The starting design was a 64-residue minibinder, modelled with two helices lying against its target, a DUF4276 domain-containing protein from Actinomycetes.

Target sequence: MWSRSGRTAGRHFAGRTLAPELFEAGIILVPTILLTGTRAGGPSGRGGVSKWAKIEKDVRLRLGTTPHWAAVTTLLDYYGLPQDSPGMAERPAGSARRRVEYVEQQIAARIDHPRFLPYLVLHETETWVFAAAGQLGEWVEDGALAAELKRQADAAGGPECVNDGADTAPSKRLLGLYPAYNKTQDGPVSVADLGLAELRAACPHFDSWIGRLLALA

Starting binder: DDEDERAYFRQSELVMRVPDVKDKETRYRAFDIIFEINEALIDDLERAEELLDELEELLEEARR

Predicted structure:
Amino acid sequence: MWSRSGRTAGRHFAGRTLAPELFEAGIILVPTILLTGTRAGGPSGRGGVSKWAKIEKDVRLRLGTTPHWAAVTTLLDYYGLPQDSPGMAERPAGSARRRVEYVEQQIAARIDHPRFLPYLVLHETETWVFAAAGQLGEWVEDGALAAELKRQADAAGGPECVNDGADTAPSKRLLGLYPAYNKTQDGPVSVADLGLAELRAACPHFDSWIGRLLALA
Amino acid sequence: DDEDERAYFRQSELVMRVPDVKDKETRYRAFDIIFEINEALIDDLERAEELLDELEELLEEARR
Repeated sequence: MWSRSGRTAGRHFAGRTLAPELFEAGIILVPTILLTGTRAGGPSGRGGVSKWAKIEKDVRLRLGTTPHWAAVTTLLDYYGLPQDSPGMAERPAGSARRRVEYVEQQIAARIDHPRFLPYLVLHETETWVFAAAGQLGEWVEDGALAAELKRQADAAGGPECVNDGADTAPSKRLLGLYPAYNKTQDGPVSVADLGLAELRAACPHFDSWIGRLLALA
Repeated sequence: DDEDERAYFRQSELVMRVPDVKDKETRYRAFDIIFEINEALIDDLERAEELLDELEELLEEARR
């Protein structure tokens, strides 16, 4: 039985598009991606270490073991972020972007390191597939799929506005329209075909993060 | 946690060799392995060490 999460798609996007392009600009991308599911096989949560504590430990180790690197950043889905993460319980009212930026600010304050730049994907990496709707349609030879994905993104106000509610999450919308969707190939290939510049144009929260990374070079 | 720090440091050293890889497809494979190491370092050090070995082997083959 296969069990996969949206984290697998994000890893393939980062490896195929993001890290190589940023690396040539002098930015070493070291993202941390959490699986949101409960681990099978017993009491792994009983170790007394919260899910946030594991993320924090990883971030601090990376900062401590890379003193000559320009930055350490994250690539974590906002949708799956542990509820004990800094700021999650105290999120302000307002847009999803305002709420996620508040959490990023609280994470930055908790780590309190000049080379640390937290980023939370708004909402999960399948959001970027909505930006690459045309490319996915070409990849799977289905123009109607491309048109519907674009329609949903436009109706929401942009790809990052496609909601992550229980029945409306980007990944569930995508699988509902295209049940054969392969999250380790179809999405990552399509987003790579779209390219970084076009993804930035379609996704303002992502664009802001990339701009901050490039300013460090 | 000396073992944790060694693995994280080893990864950072191997990553610094990736710019010397001229073949673009090999660089993509290297970045895929690096991101698997990132995930494994959180809670599976033995798996991370196996992936570090694989990354080092890939980088050595690319140098030839």

The binder's first helix ran along the target from Lys57 to Trp69 and reached across to Ile28 and Phe23. Its second helix lay against the helical surface running from target Arg11 to Glu24, and against the loop around target Pro31. Both helices met target Asp58 and Arg62.

Each mutant was made from the best design so far, called the template, and compared with it. All structures and changes in binding described here were computed, and none was measured.

## Mutant 1: S12F

Ser12, in the binder's first helix, hydrogen-bonded to the backbone of target Thr65 and rested against Trp69. Set against the template, the S12F mutant was predicted to be far inferior in binding. It could not be placed reliably on the target, so its contacts were unknown. A phenyl ring was probably too bulky for the space the serine occupied.

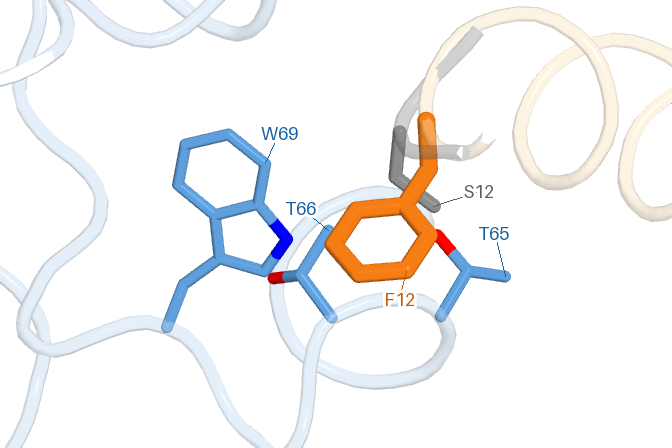
S12F near target Thr65, Thr66 and Trp69, with the old side chain in gray, the new one in orange and target residues in blue. Throughout, dashed lines are the polar contacts of just the one model drawn; the description keeps to bonds found in a majority of the models.

## Mutant 2: F31R

Phe31, in the binder's second helix, lay on a nonpolar patch formed by target Ala19, Pro20 and Phe23. Introduced into the binder, F31R severely compromised the predicted affinity. No dependable bound structure emerged. The patch likely offered little to compensate for burying a charge where an aromatic ring had been.

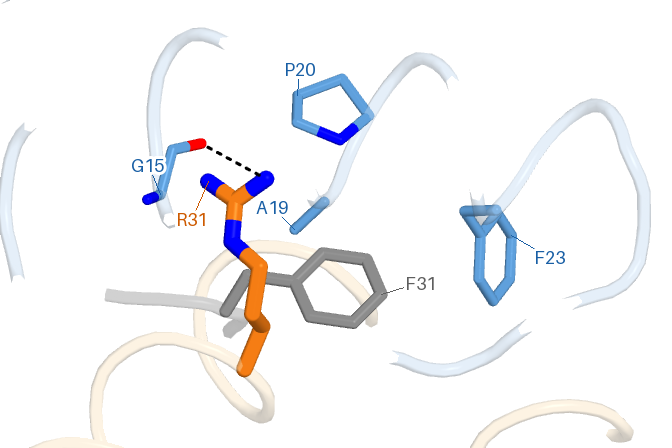
F31R beside target Gly15, Ala19, Pro20 and Phe23.

## Mutant 3: N38Y

Asn38, in the binder's second helix, made hydrogen bonds to target Arg62 and the backbone of target Pro31. Relative to the template, N38Y was expected to bind worse. Its placement was uncertain, but a long, rigid tyrosine presumably could not bridge these two partners as the compact amide had.

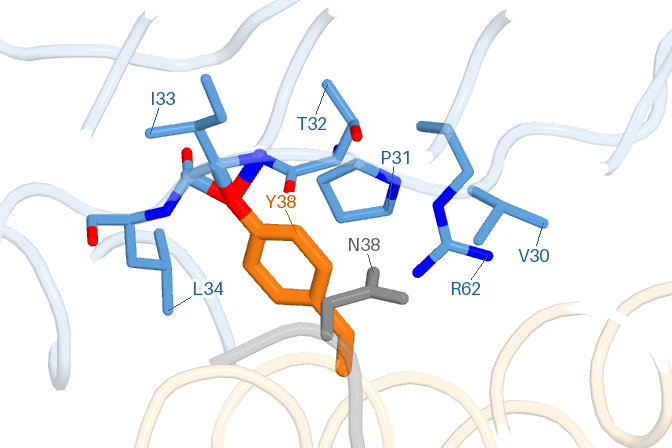
N38Y with target Val30 through Leu34 and Arg62.

## Mutant 4: Y8S

Tyr8, in the binder's first helix, hydrogen-bonded to target Asp58 and nestled among Asp58, Leu61, Arg62 and Thr65. With Y8S made, the binder was predicted to bind much worse. The modelling settled on no trustworthy arrangement. Serine kept a hydroxyl, but was probably too short to reach the same partner or cover the same surface.

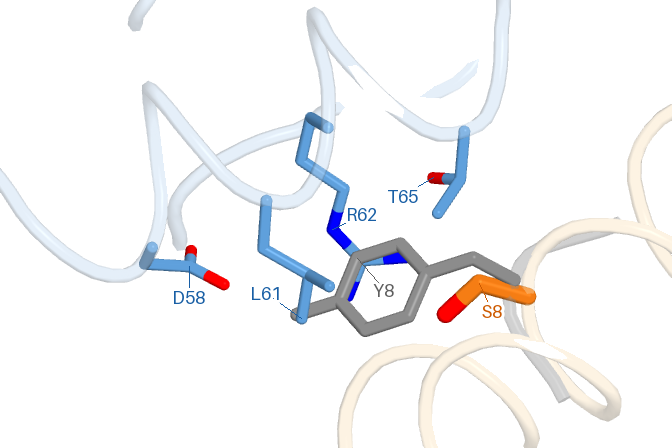
Y8S among target Asp58, Leu61, Arg62 and Thr65.

## Mutant 5: Y8R

Y8R put arginine in place of the same binder tyrosine, whose ring lay across target Leu61 and its neighbours. The takeaway was that predicted binding deteriorated. Again, the new contacts could not be established. Arginine had length and a charge that might suit target Asp58, but these apparently did not substitute for the ring.

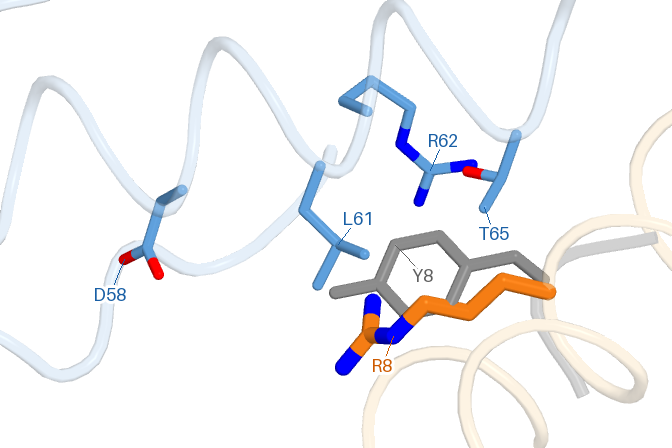
Y8R among target Asp58, Leu61, Arg62 and Thr65.

## Mutant 6: I42Y

Ile42, at the end of the binder's second helix, leaned on target Asp58. When the I42Y mutant was set against the template, its computed binding was inferior. It had no well-defined position on the target. One possible reason was that the large ring did not fit between target Asp58 and the nearby loop.

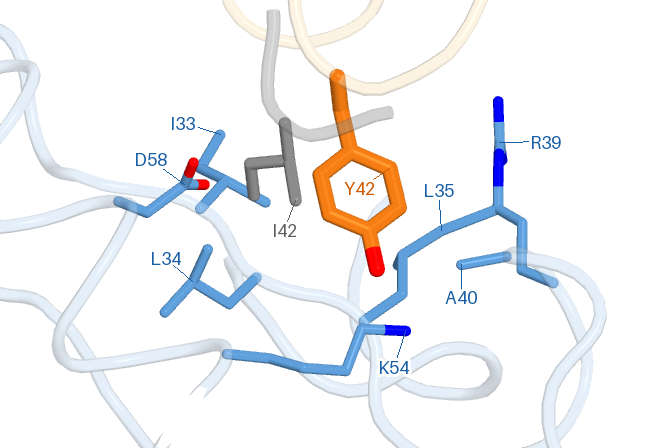
I42Y near target Ile33 through Leu35, Arg39, Lys54 and Asp58.

## Mutant 7: I42L

I42L exchanged the same binder isoleucine, resting on target Asp58, for its isomer. The edit gave an improved predicted affinity, and this mutant became the template. Leu42 kept the Asp58 contact and added target Leu34 and Leu35, although binder Pro19 lost its contact with target Phe23. Moving the branch point outward probably let the side chain reach the nonpolar loop, and leucine also tends to suit helices better.

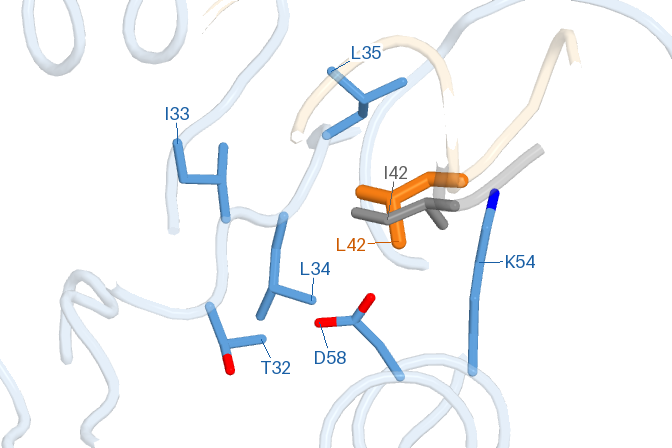
I42L near target Thr32 through Leu35, Lys54 and Asp58.

## Mutant 8: R27F

Arg27, in the binder's second helix, had formed a salt bridge with target Glu24 in the starting design, but in the current template it only grazed target Phe23. Relative to that template, R27F was expected to bind far worse. No reliable complex was obtained, and the arginine's slight contact did not explain so large a loss. A positive charge near Glu24 may have mattered more than this one structure showed.

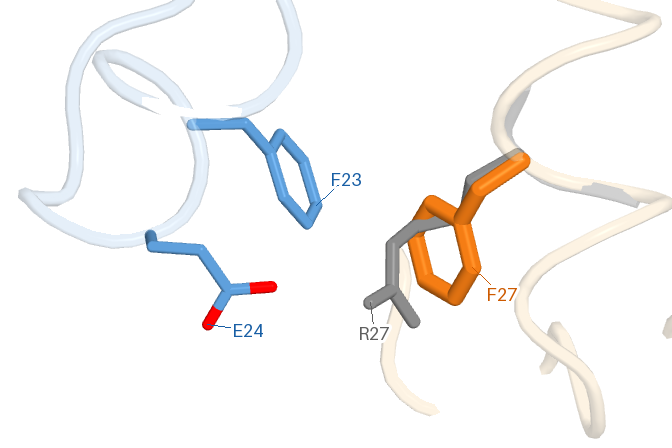
R27F laid onto the earlier design's pose, beside target Phe23 and Glu24.

## Mutant 9: F35K

Phe35, in the middle of the binder's second helix, sat against target Arg11, Ala14, Gly15 and Pro31. Once F35K was made, modelled binding was much weaker. The binder adopted a different pose, with Lys35 touching target Phe23. The small alanine and glycine had likely left a shallow seat for a flat ring, which lysine would fill poorly while bringing a like charge toward Arg11.

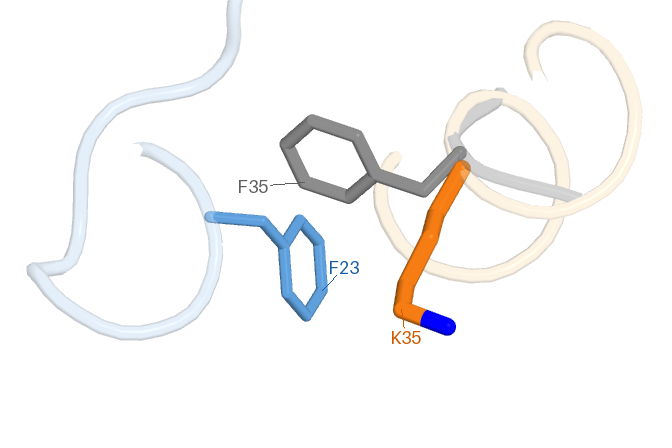
F35K with target Phe23, the old binder laid onto the new pose.

## Mutant 10: N38S

N38S shortened the binder side chain that linked target Arg62 and the Pro31 backbone. Here the prediction was that binding deteriorated. Ser38 kept the backbone hydrogen bond and touched target Thr32, but no longer bonded to Arg62.

Contacts along the first helix changed too. Binder Phe9 and Ser12 picked up target Pro67 and Thr66, respectively, while binder Asp4 lost its salt bridge to target Lys57 and binder Tyr8 let go of target Asp58. This suggested that the asparagine helped to position both helices.

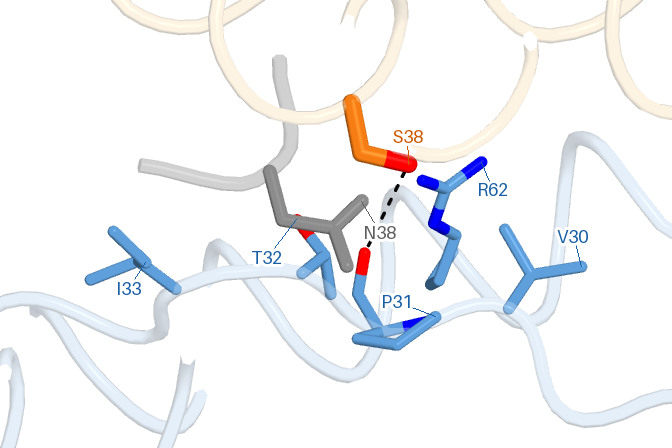
N38S with target Val30 through Ile33 and Arg62.

## Mutant 11: R27M

R27M replaced binder Arg27, in light contact with target Phe23, with a flexible, uncharged chain. Compared with the template, the mutant was far inferior in predicted binding. Its bound arrangement remained unresolved. Since both an aromatic and an aliphatic replacement had fared badly, the missing charge was a plausible common cause.

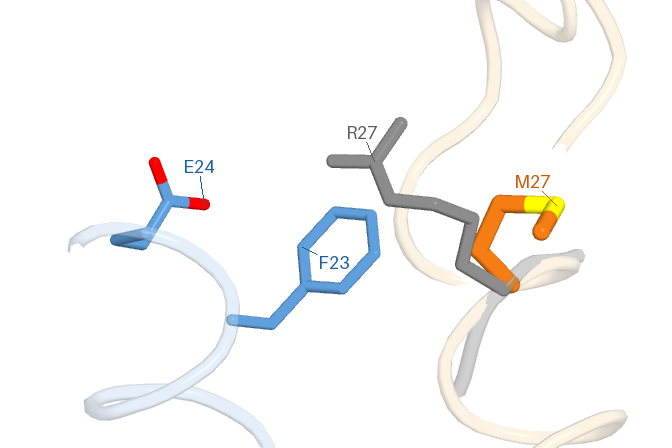
R27M laid onto the earlier design's pose, beside target Phe23 and Glu24.

## Mutant 12: F31A

In the template, binder Phe31 touched target Ala19 and Phe23. Introducing F31A left the computed affinity badly compromised, with no credible placement on the target. Alanine added no charge, so losing the ring's nonpolar surface seemed sufficient to do the damage.

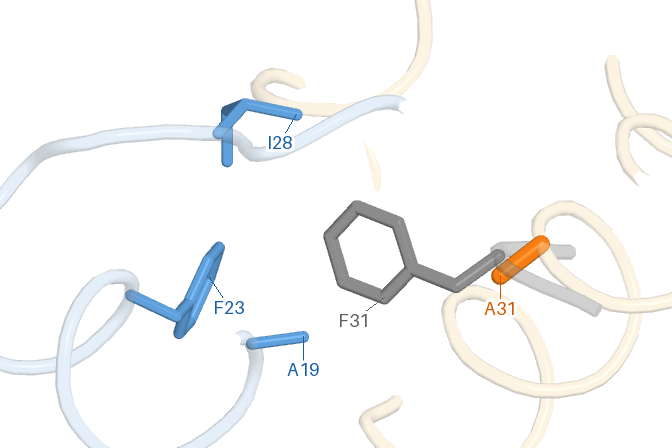
F31A beside target Ala19, Phe23 and Ile28.

## Mutant 13: M16D

Met16, in the binder's first helix, lay against target Trp69. Relative to the template, M16D was expected to bind better, and it was carried forward with I42L. Asp16 hydrogen-bonded to target His68 and Trp69 and also pressed against His68. Both residues have NH groups that can donate hydrogen bonds, so a carboxylate probably suited this loop better than methionine's nonpolar chain.

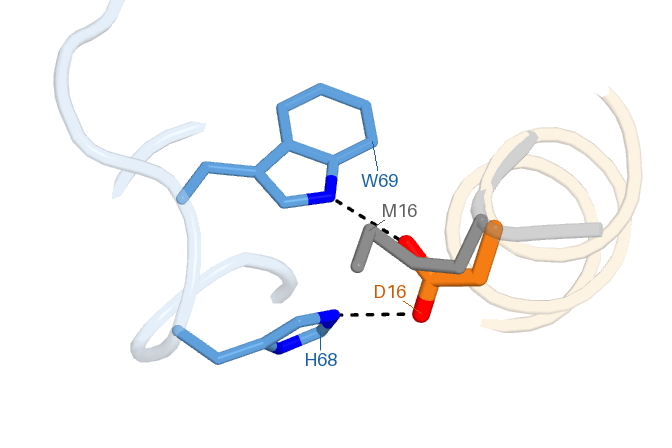
M16D beside target His68 and Trp69.

## Mutant 14: S12A

S12A removed the hydroxyl from binder Ser12, which still bonded to the backbone of target Thr65 and touched Trp69. The upshot was that predicted binding improved, and the edit joined M16D and I42L in the template. Ala12 stayed against Trp69 and gave up the hydrogen bond, so the contacts alone did not explain the gain. Alanine may have steadied the helix or been easier to bury, while remaining small enough to fit.

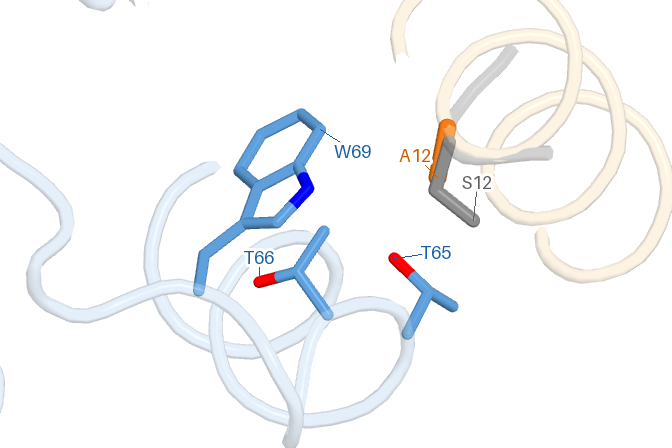
S12A near target Thr65, Thr66 and Trp69.

## Mutant 15: F31W

F31W enlarged the binder ring that rested on target Ala19 and Phe23. With this edit, the binder was predicted to bind far worse, and the template was kept. Trp31 touched target Gly15 and Ala19 but no longer Phe23, and binder Asp16 lost its close packing with target His68. The larger ring probably could not sit as phenylalanine had, and disturbed the wider fit.

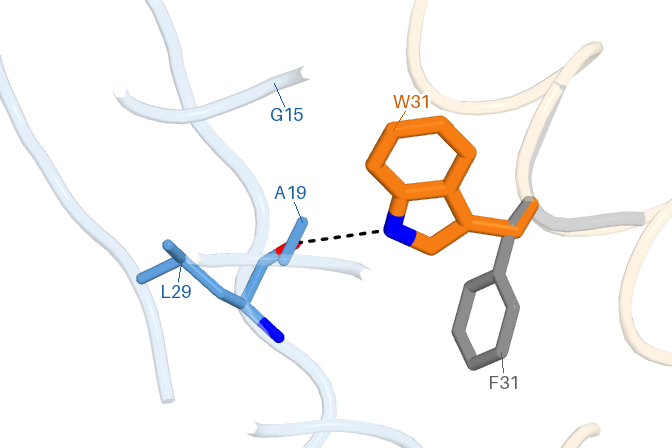
F31W with target Gly15, Ala19 and Leu29, the old binder laid onto the new pose.

## The resulting design

The best design carried S12A, M16D and I42L. It was predicted to bind far better than the starting design, and its interface was modelled with confidence.

Final binder: DDEDERAYFRQAELVDRVPDVKDKETRYRAFDIIFEINEALLDDLERAEELLDELEELLEEARR

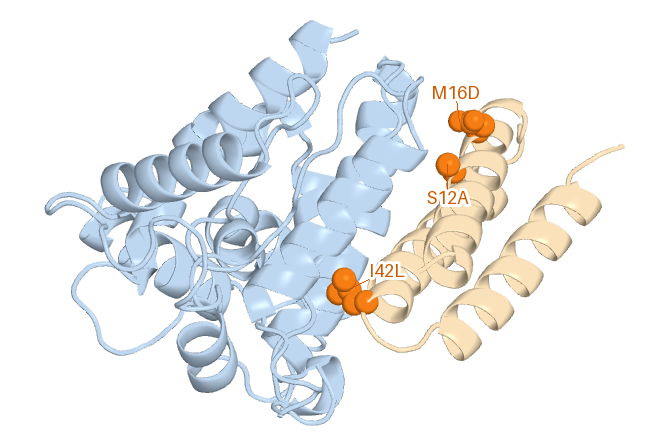
The final complex, with the target in pale blue, the binder in pale orange and the side chains changed by S12A, M16D and I42L as orange spheres.

The predictions favored a binder built around three aromatic residues: Tyr8 against target Asp58, Leu61, Arg62 and Thr65, Phe31 against target Ala19 and Phe23, and Phe35 over target Ala14, Gly15 and Pro31. They also favored keeping binder Asn38 between target Pro31 and Arg62, and binder Arg27, which paired with target Glu24 in the final model. Further salt bridges joined binder Asp4 to target Lys57, and binder Asp32 and Glu39 to target Arg11, though no edit tested them.

Around these anchors, the preferred binder residues were a small alanine at position 12, an aspartate at 16 to accept hydrogen bonds from target His68 and Trp69, and a leucine at 42. The leucine retained only its contact with target Asp58 in the final model, so the reason for its benefit stayed uncertain. The predictions argued against bulky rings at positions 12, 38 and 42, a shorter side chain at 38, nonpolar replacements at 27, and positive charges in place of any of the three aromatic anchors. They also disfavored shrinking Tyr8, and either shrinking or enlarging Phe31.